Biochemist: The target is phenylalanyl-tRNA synthetase subunit beta from Bacteroidota, possibly a single domain: MGDINTLVNNLRKKTERLVEKHQHIQSENEQLSAKVLALKEELVQKSQQIEALENNLKLLKLAKSVDKESTKDVKLKINEMVREIDKCIAKISQ

The starting minibinder is: SKEKVIEEIEEIFELLDYIDRRGLYAIDLSDKKVERLEKSGKATPAELRKAKLNRQQARNLYAVYLRASGNIIKKFIRELEAA

Folding the sequences together gives this model.
């Protein structure tokens, strides 16, 4: 009499435990996916920061060499700085 | 000619003055934008990070300008004194 009821109850308990485990894994997968997306966004932000710093280093190296350059080359450096400042203003104004 | 060289140096100093004014404007504009976004309470983290990056770039560009202008001014003062 109790063997069928026992089997059904054991199957129900095992099924409930599998559902709980699946929900936990699914929740953990969702948390990891959200973290991956946040890390990708952070990488984009850091890549933009690195690019800006590299451009600034290029301009700084040009500025340090100005003593050895002609008036024409100094004007070219100044115009490059103007372009970078105007790009910066445009980005701020978006 | 000597007059042509002096005119070119004067043009360079006018460009330096232009960069100074634009650089200070960029800093002021970027500072005000970060302040507005922080006070609004509705800026996304990405928007605030972008504004802070732009502010840092404006400050970095002005620092580059200050170093470049100092070197340029010294170069042309020495050239004028040697003439």
């Amino acid at each position: 009499m109790g063997d069928i009821n026992t089997l059904v109850n054991n199957l129900r308990k095992k099924t409930e435990r599998l559902v709980e485990k699946h929900q936990h894994i699914q929740s953990e997968n969702e948390q990891l996916s959200a973290k991956v997306l946040a890390l990708k966004e952070e990488l984009v932000q850091k890549s933009q920061q690195i690019e800006a710093l590299e451009n600034n280093l290029k301009l700084l190296k040009l500025a340090k060499s100005v003593d050895k350059e002609s008036t024409k080359d100094v004007k070219l450096k100044i115009n490059e700085m103007v372009r970078e400042i105007d790009k910066c203003i445009a980005k701020i104004s978006q | 000619s000597k007059e042509k060289v002096i005119e070119e140096i004067e043009e360079i100093f006018e460009l330096l003055d232009y960069i100074d004014r634009r650089g200070l404007y960029a800093i002021d504009l970027s500072d005000k934008k970060v302040e507005r976004l922080e006070k609004s309470g509705k800026a996304t983290p990405a928007e605030l990070r972008k504004a802070k990056l732009n502010r840092q770039q404006a400050r970095n560009l002005y620092a580059v300008y200050l170093r470049a202008s100092g070197n340029i001014i010294k170069k042309f003062i020495r050239e004028l004194e040697a003439a």

Structural biologist: All structures and binding effects here are computed predictions, not measurements.

Biochemist: With the starting binder as template, what does tyrosine in place of Val64 do?

Structural biologist: Predicted affinity falls sharply. Val64, on the binder's second helix, rests against target Leu59 and Leu60. The variant cannot be placed reliably, so I can only infer that the ring is too bulky there.

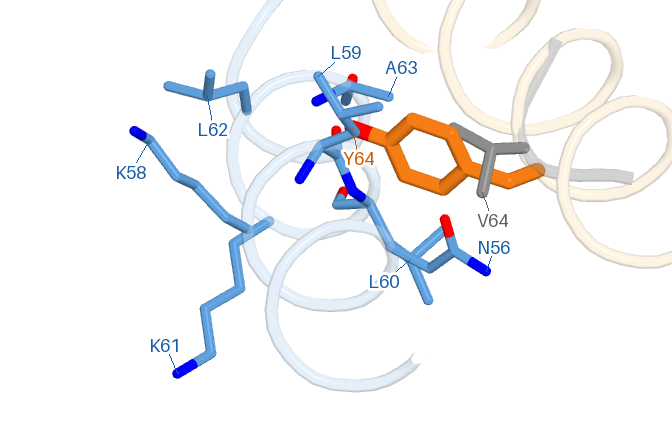
Tyrosine (orange) in place of Val64 (gray), overlaid on the template's pose, with target residues including Leu59 and Leu60 in blue. Here and below, any dashes link polar atoms that lie close in one sampled model; some don't hold up in repeat predictions, and the text doesn't count them.

Biochemist: And arginine in place of Ala68?

Structural biologist: That is predicted to be very damaging. Ala68 sits against target Ala63 and Met81, a nonpolar patch that probably suits a long, charged side chain poorly. No convincing complex emerges.

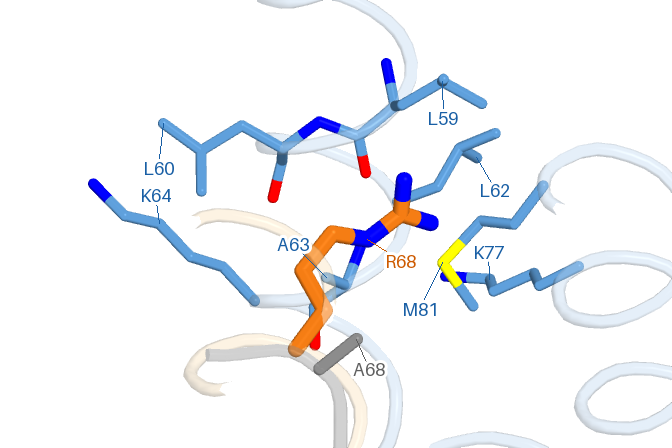
Arginine in place of Ala68, overlaid on the template's pose near target Ala63 and Met81.

Biochemist: What about isoleucine in place of Ser30, tyrosine in place of Arg67 and valine in place of Arg78?

Structural biologist: Predicted affinity holds steady, so the template stays. Position 30 still meets target Ile92. Tyr67 removes a positive charge beside target Lys64 and reaches Ala63, while Val78 gives up a salt bridge to target Asp67.

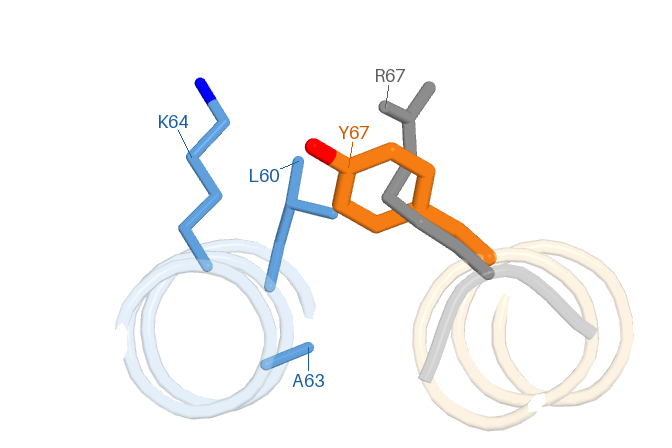
Tyrosine in place of Arg67, with target Leu60, Ala63 and Lys64.

Biochemist: Lysine in place of Tyr18, with methionine in place of Leu61?

Structural biologist: This variant is predicted to bind more weakly. Lys18 largely loses the ring's contact with target Val82, whereas Met61 keeps target Glu84, Ile85 and Cys88 and adds Leu59. Some packing elsewhere disappears, and neither mutation can be blamed alone.

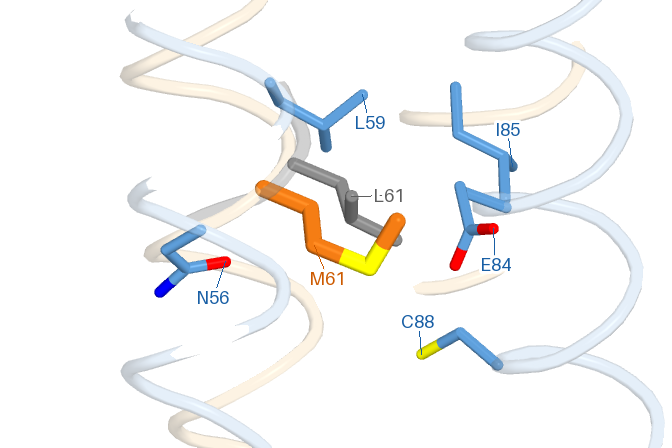
Methionine in place of Leu61, with target Leu59, Glu84, Ile85 and Cys88.

Biochemist: How about tyrosine in place of Leu16 and phenylalanine in place of Gly23?

Structural biologist: By the model, it is far less likely to bind. The original first-helix residues only graze target Ile78 and Ile85, respectively. Two rings may crowd that face, but there is no reliable pose to check.

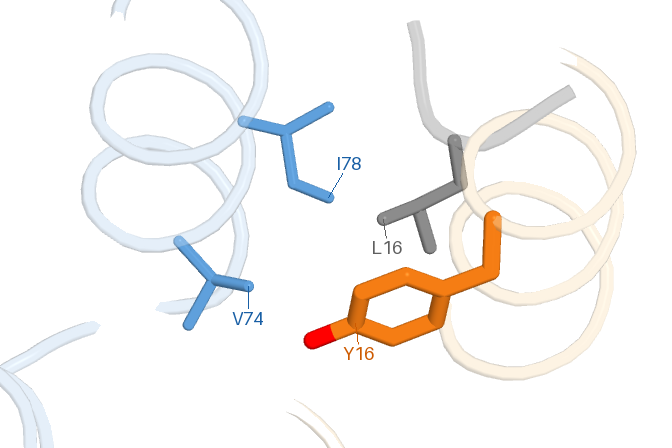
Tyrosine in place of Leu16, with target Val74 and Ile78.

Biochemist: Alanine in place of Ser30?

Structural biologist: It is predicted to be tolerated, without gain. Either side chain contacts target Ile92, suggesting that the hydroxyl is dispensable.

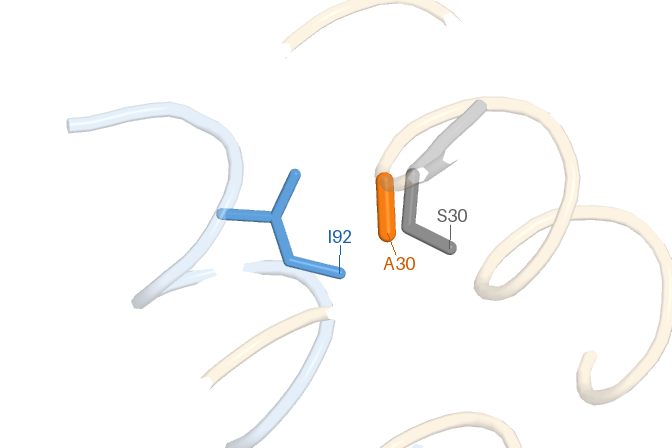
Alanine in place of Ser30, with target Ile92.

Biochemist: What of isoleucine in place of Leu15, tryptophan in place of Leu16 and tyrosine in place of Ala46?

Structural biologist: Together they are predicted to weaken binding. Ile15 keeps target Ile78, Trp16 finds no lasting partner, and Tyr46 gains target Val44 and Gln48. Binder Arg78 loses its salt bridge, but the contacts reveal no clear cause.

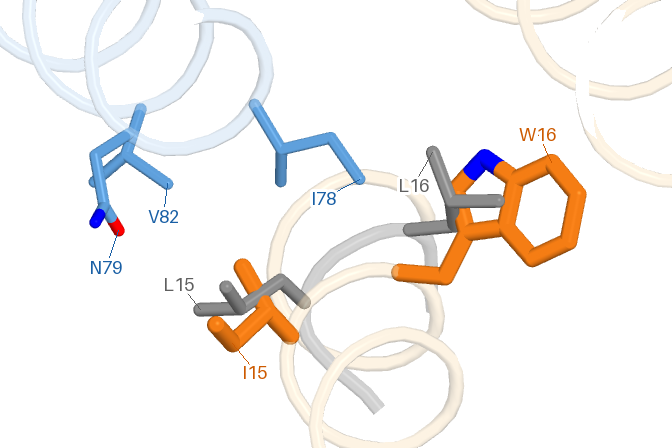
Isoleucine in place of Leu15 and tryptophan in place of Leu16, with target Ile78 and Val82.

Biochemist: Leucine in place of Ala58, plus glutamine in place of Tyr65?

Structural biologist: Predicted affinity falls. Both positions actually gain contact: Leu58 with target Cys88, and Gln65 with target Leu59, Ile85 and Met81, whose backbone it hydrogen-bonds. Burying a polar amide may be costly, and binder Lys50 and Gln57 lose hydrogen bonds.

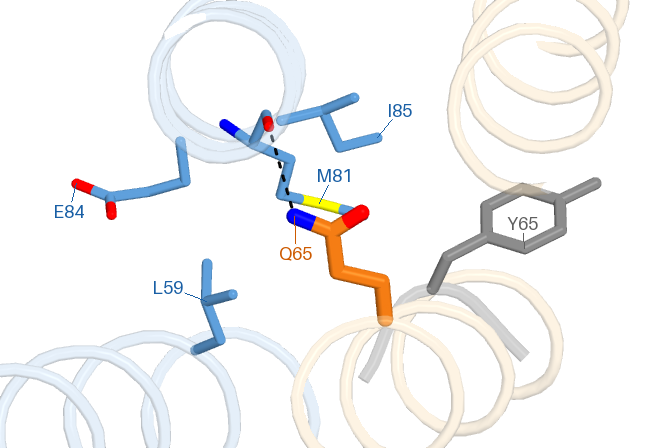
Glutamine in place of Tyr65, with target Leu59, Met81 and Ile85.

Biochemist: And serine in place of Glu11?

Structural biologist: Predicted binding is about the same. The salt bridge to target Lys75 becomes a hydrogen bond, which may be an adequate substitute.

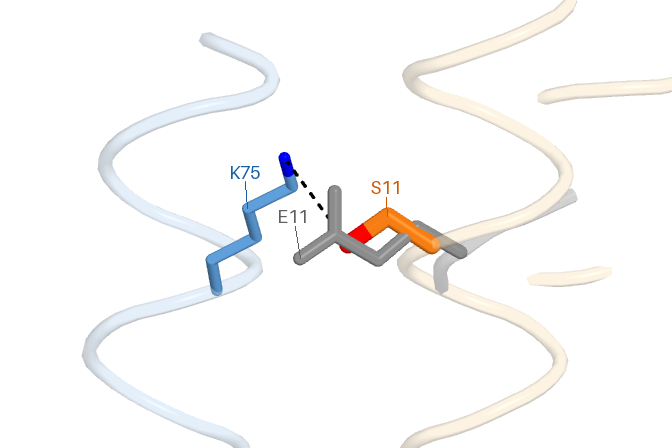
Serine in place of Glu11, with target Lys75.

Biochemist: What does valine in place of Ile19 do?

Structural biologist: It is predicted to strengthen binding, and this variant becomes the template. Ile19 presses against target Met81, Val82 and Ile85, which valine only brushes. The smaller side chain may let the helices settle together better, and binder Asn54 gains a hydrogen bond to the backbone of target Lys91.

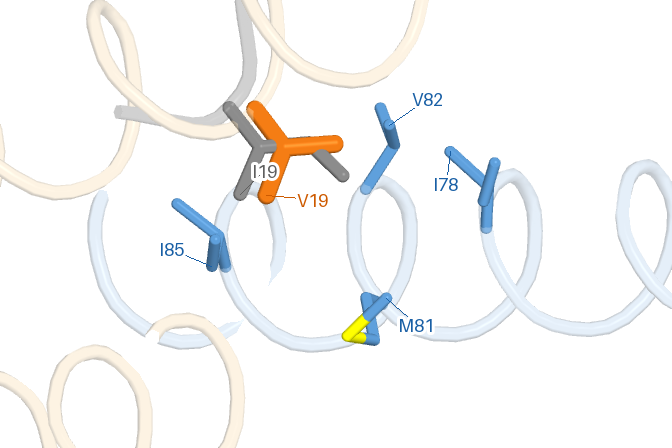
Valine in place of Ile19, with target Ile78, Met81, Val82 and Ile85.

Biochemist: Tyrosine in place of Ile9, isoleucine in place of Val64 and leucine in place of Ala68?

Structural biologist: Predicted affinity rises, and all three join the template. Position 9, previously unengaged, now meets target Thr71. Ile64 keeps target Leu59 and Leu60 and adds Asn56 and Met81, while Leu68 spans target Ala63 and Ile78. Modestly larger aliphatic groups plausibly fill this nonpolar surface better, though no mutation's share is isolated.

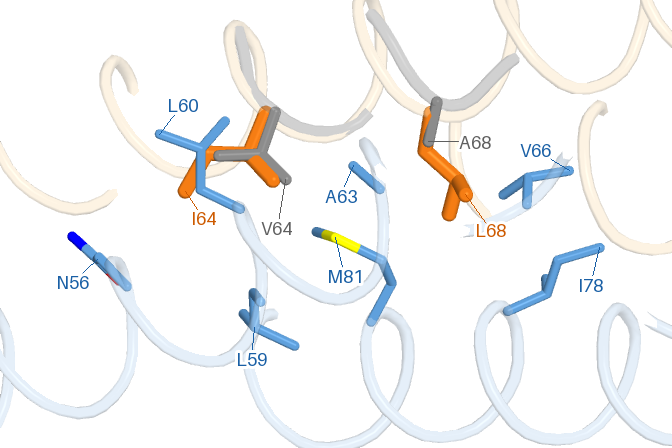
Isoleucine in place of Val64 and leucine in place of Ala68, with target Leu59, Ala63, Ile78 and Met81.

Biochemist: How about aspartate in place of Asn54, methionine in place of Leu61 and phenylalanine in place of Arg67?

Structural biologist: They are predicted to be tolerated, leaving the template unchanged. Asp54 retains target Ile92, Met61 again adds target Leu59, and Phe67 replaces a like-charge pairing with packing against target Lys64. Methionine therefore seems acceptable at 61, at least in this company.

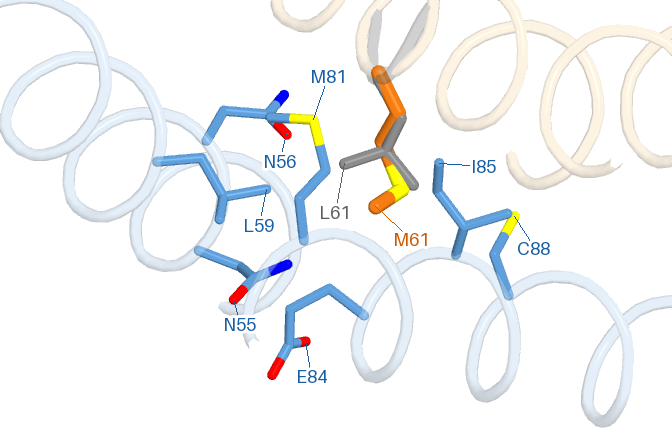
Methionine in place of Leu61, with target Leu59, Met81, Ile85 and Cys88.

Biochemist: Aspartate in place of Lys33, tyrosine in place of Gln57 and glycine in place of Ile72?

Structural biologist: The model makes this variant less likely to bind. Asp33 loses hydrogen bonds to the backbone of target Ile92 and Gln94, and position 57 switches its hydrogen bond from target Asn56 to Glu84. Gly72 abandons target Val66, Val74 and Ile78 and may also loosen the helix. Any of these could contribute.

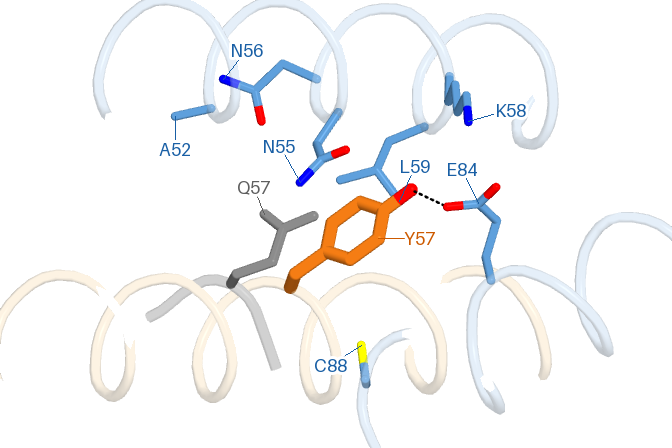
Tyrosine in place of Gln57, with target Asn56, Leu59, Glu84 and Cys88.

Biochemist: What about phenylalanine in place of Glu8, tyrosine in place of Glu11 and glutamine in place of Tyr65?

Structural biologist: The set is predicted to be damaging. Phe8 gains packing with target Thr71 as binder Tyr9 loses it, and Tyr11 touches target Lys75 without the salt bridge. Gln65 contacts target Met81; its presence in another losing variant is suggestive, but not decisive.

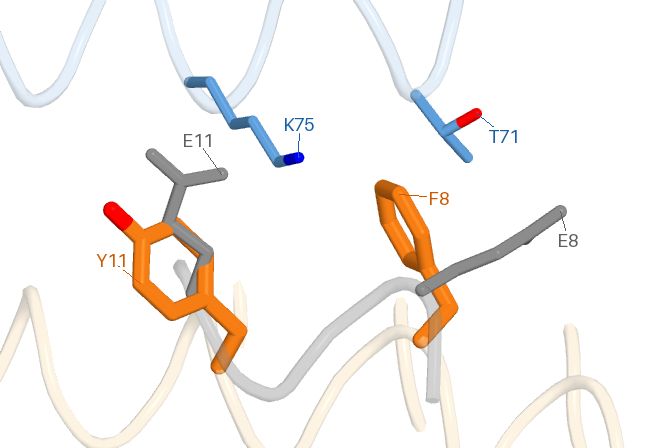
Phenylalanine in place of Glu8 and tyrosine in place of Glu11, with target Thr71 and Lys75.

Biochemist: Arginine in place of Leu16, threonine in place of Tyr18 and isoleucine in place of Leu29?

Structural biologist: Predicted affinity hardly moves, and none is kept. Arg16 eases off target Ile78, Thr18 loses target Val82, and Ile29 preserves the contact with target Ile92. The ring at 18 appears nonessential.

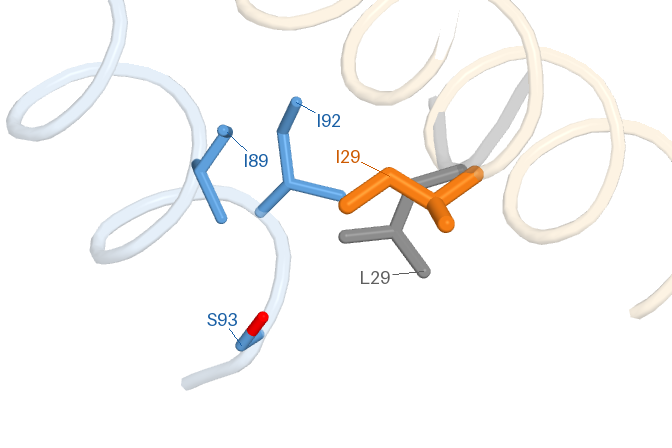
Isoleucine in place of Leu29, with target Ile89 and Ile92.

Biochemist: And alanine in place of Val19, with isoleucine in place of Arg67?

Structural biologist: This variant is predicted to bind more tightly and becomes the template. Ala19, like valine, just skims the target. Ile67 keeps target Leu60 without putting a positive charge near Lys64, and binder Tyr65 and Leu68 now settle against target Met81. Either mutation may help, though earlier variants removing that charge show no net gain.

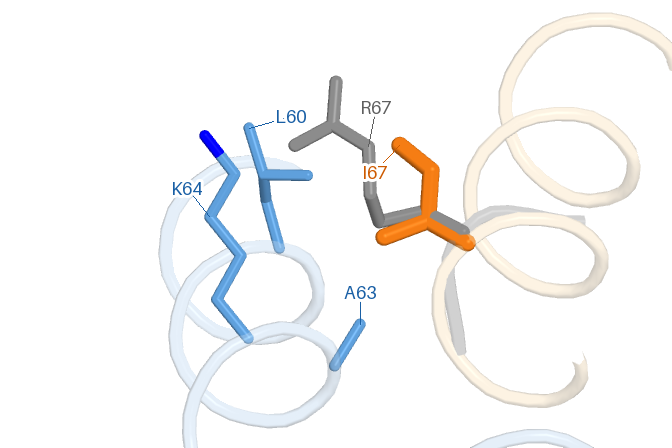
Isoleucine in place of Arg67, with target Leu60, Ala63 and Lys64.

Biochemist: Lysine in place of Glu8, methionine in place of Ile67 and histidine in place of the binder's Lys75?

Structural biologist: Binding is predicted to weaken. Lys8 leans on target Thr71, and Met67 adds target Ala63 and Lys64. However, His75 trades hydrogen bonds to the backbone of target Asp67 and Glu69 for bonding to Val66, and binder Arg78 loses its salt bridge. A poorer hold on that loop is one possible explanation.

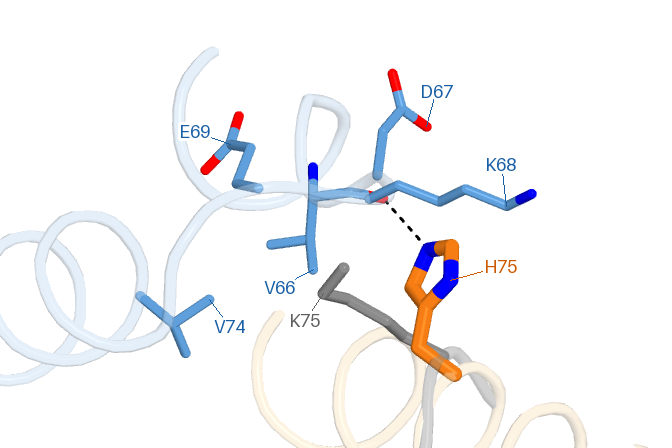
Histidine in place of binder Lys75, with target Val66, Asp67 and Glu69.

Biochemist: What does aspartate in place of Arg78 do?

Structural biologist: Predicted affinity is essentially unchanged, so arginine stays. The salt bridge to target Asp67 disappears with nothing replacing it, implying that it contributes little.

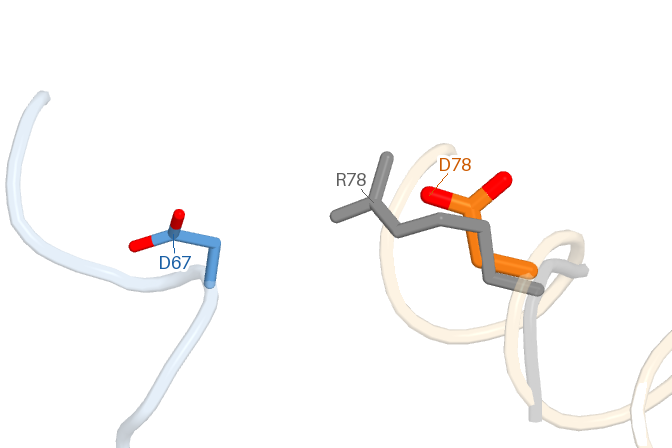
Aspartate in place of Arg78, with target Asp67.

Biochemist: Alanine in place of Glu11, leucine in place of Gly23 and leucine in place of Gln57?

Structural biologist: That combination is predicted to bind more weakly. Ala11 loses the salt bridge to target Lys75, and Leu57 the hydrogen bond to target Asn56. Leu23 meets target Ile85 while binder Leu61 loses target Met81 and Ile85, so bulk at 23 may wedge the surfaces apart.

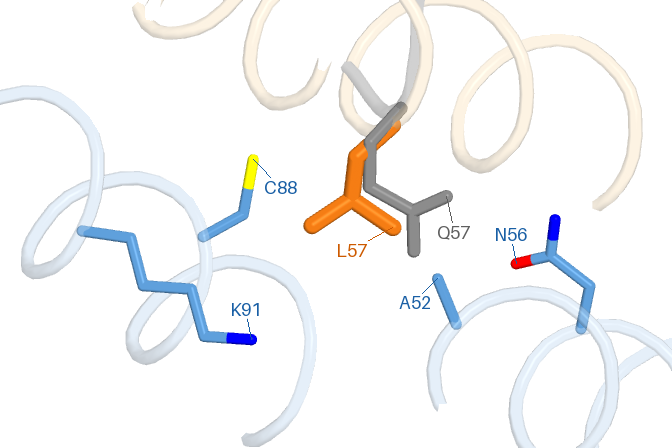
Leucine in place of Gln57, with target Asn56 and Cys88.

Biochemist: Which design is best overall?

Structural biologist: The template carrying Tyr9, Ala19, Ile64, Ile67 and Leu68, which is predicted to bind far more tightly than the start, with a confidently modelled interface: SKEKVIEEYEEIFELLDYADRRGLYAIDLSDKKVERLEKSGKATPAELRKAKLNRQQARNLYAIYLILSGNIIKKFIRELEAA

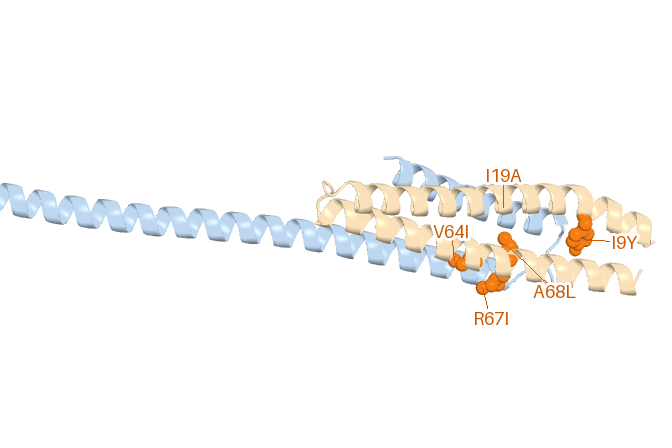
The final complex, with the target pale blue, the binder pale orange and side chains differing from the start as orange spheres.

Biochemist: So what does this target want from a binder?

Structural biologist: The predictions favor a closely fitted, mostly aliphatic face. Binder Leu61, Ile64, Ile67, Leu68 and Ile72 cover the target surface around Leu59, Leu60, Ala63, Ile78, Met81 and Ile85. On the first helix, nonpolar residues at 12, 15, 25, 26 and 29 extend the packing from target Val74 to Ile92. Position 19 does better small, and 23 probably should stay small too.

Around that core, the favored design keeps binder Lys33 and Lys75 bonding to the target backbone, and Gln57 to target Asn56, although support comes only from combined mutations. The salt bridges from binder Glu11 and Arg78 each look dispensable.

The predictions argue most clearly against tyrosine at 64 and arginine at 68, and more tentatively against aromatic rings at 16, glutamine at 65 and glycine at 72. They seem to reward the right size and polarity more than added contact.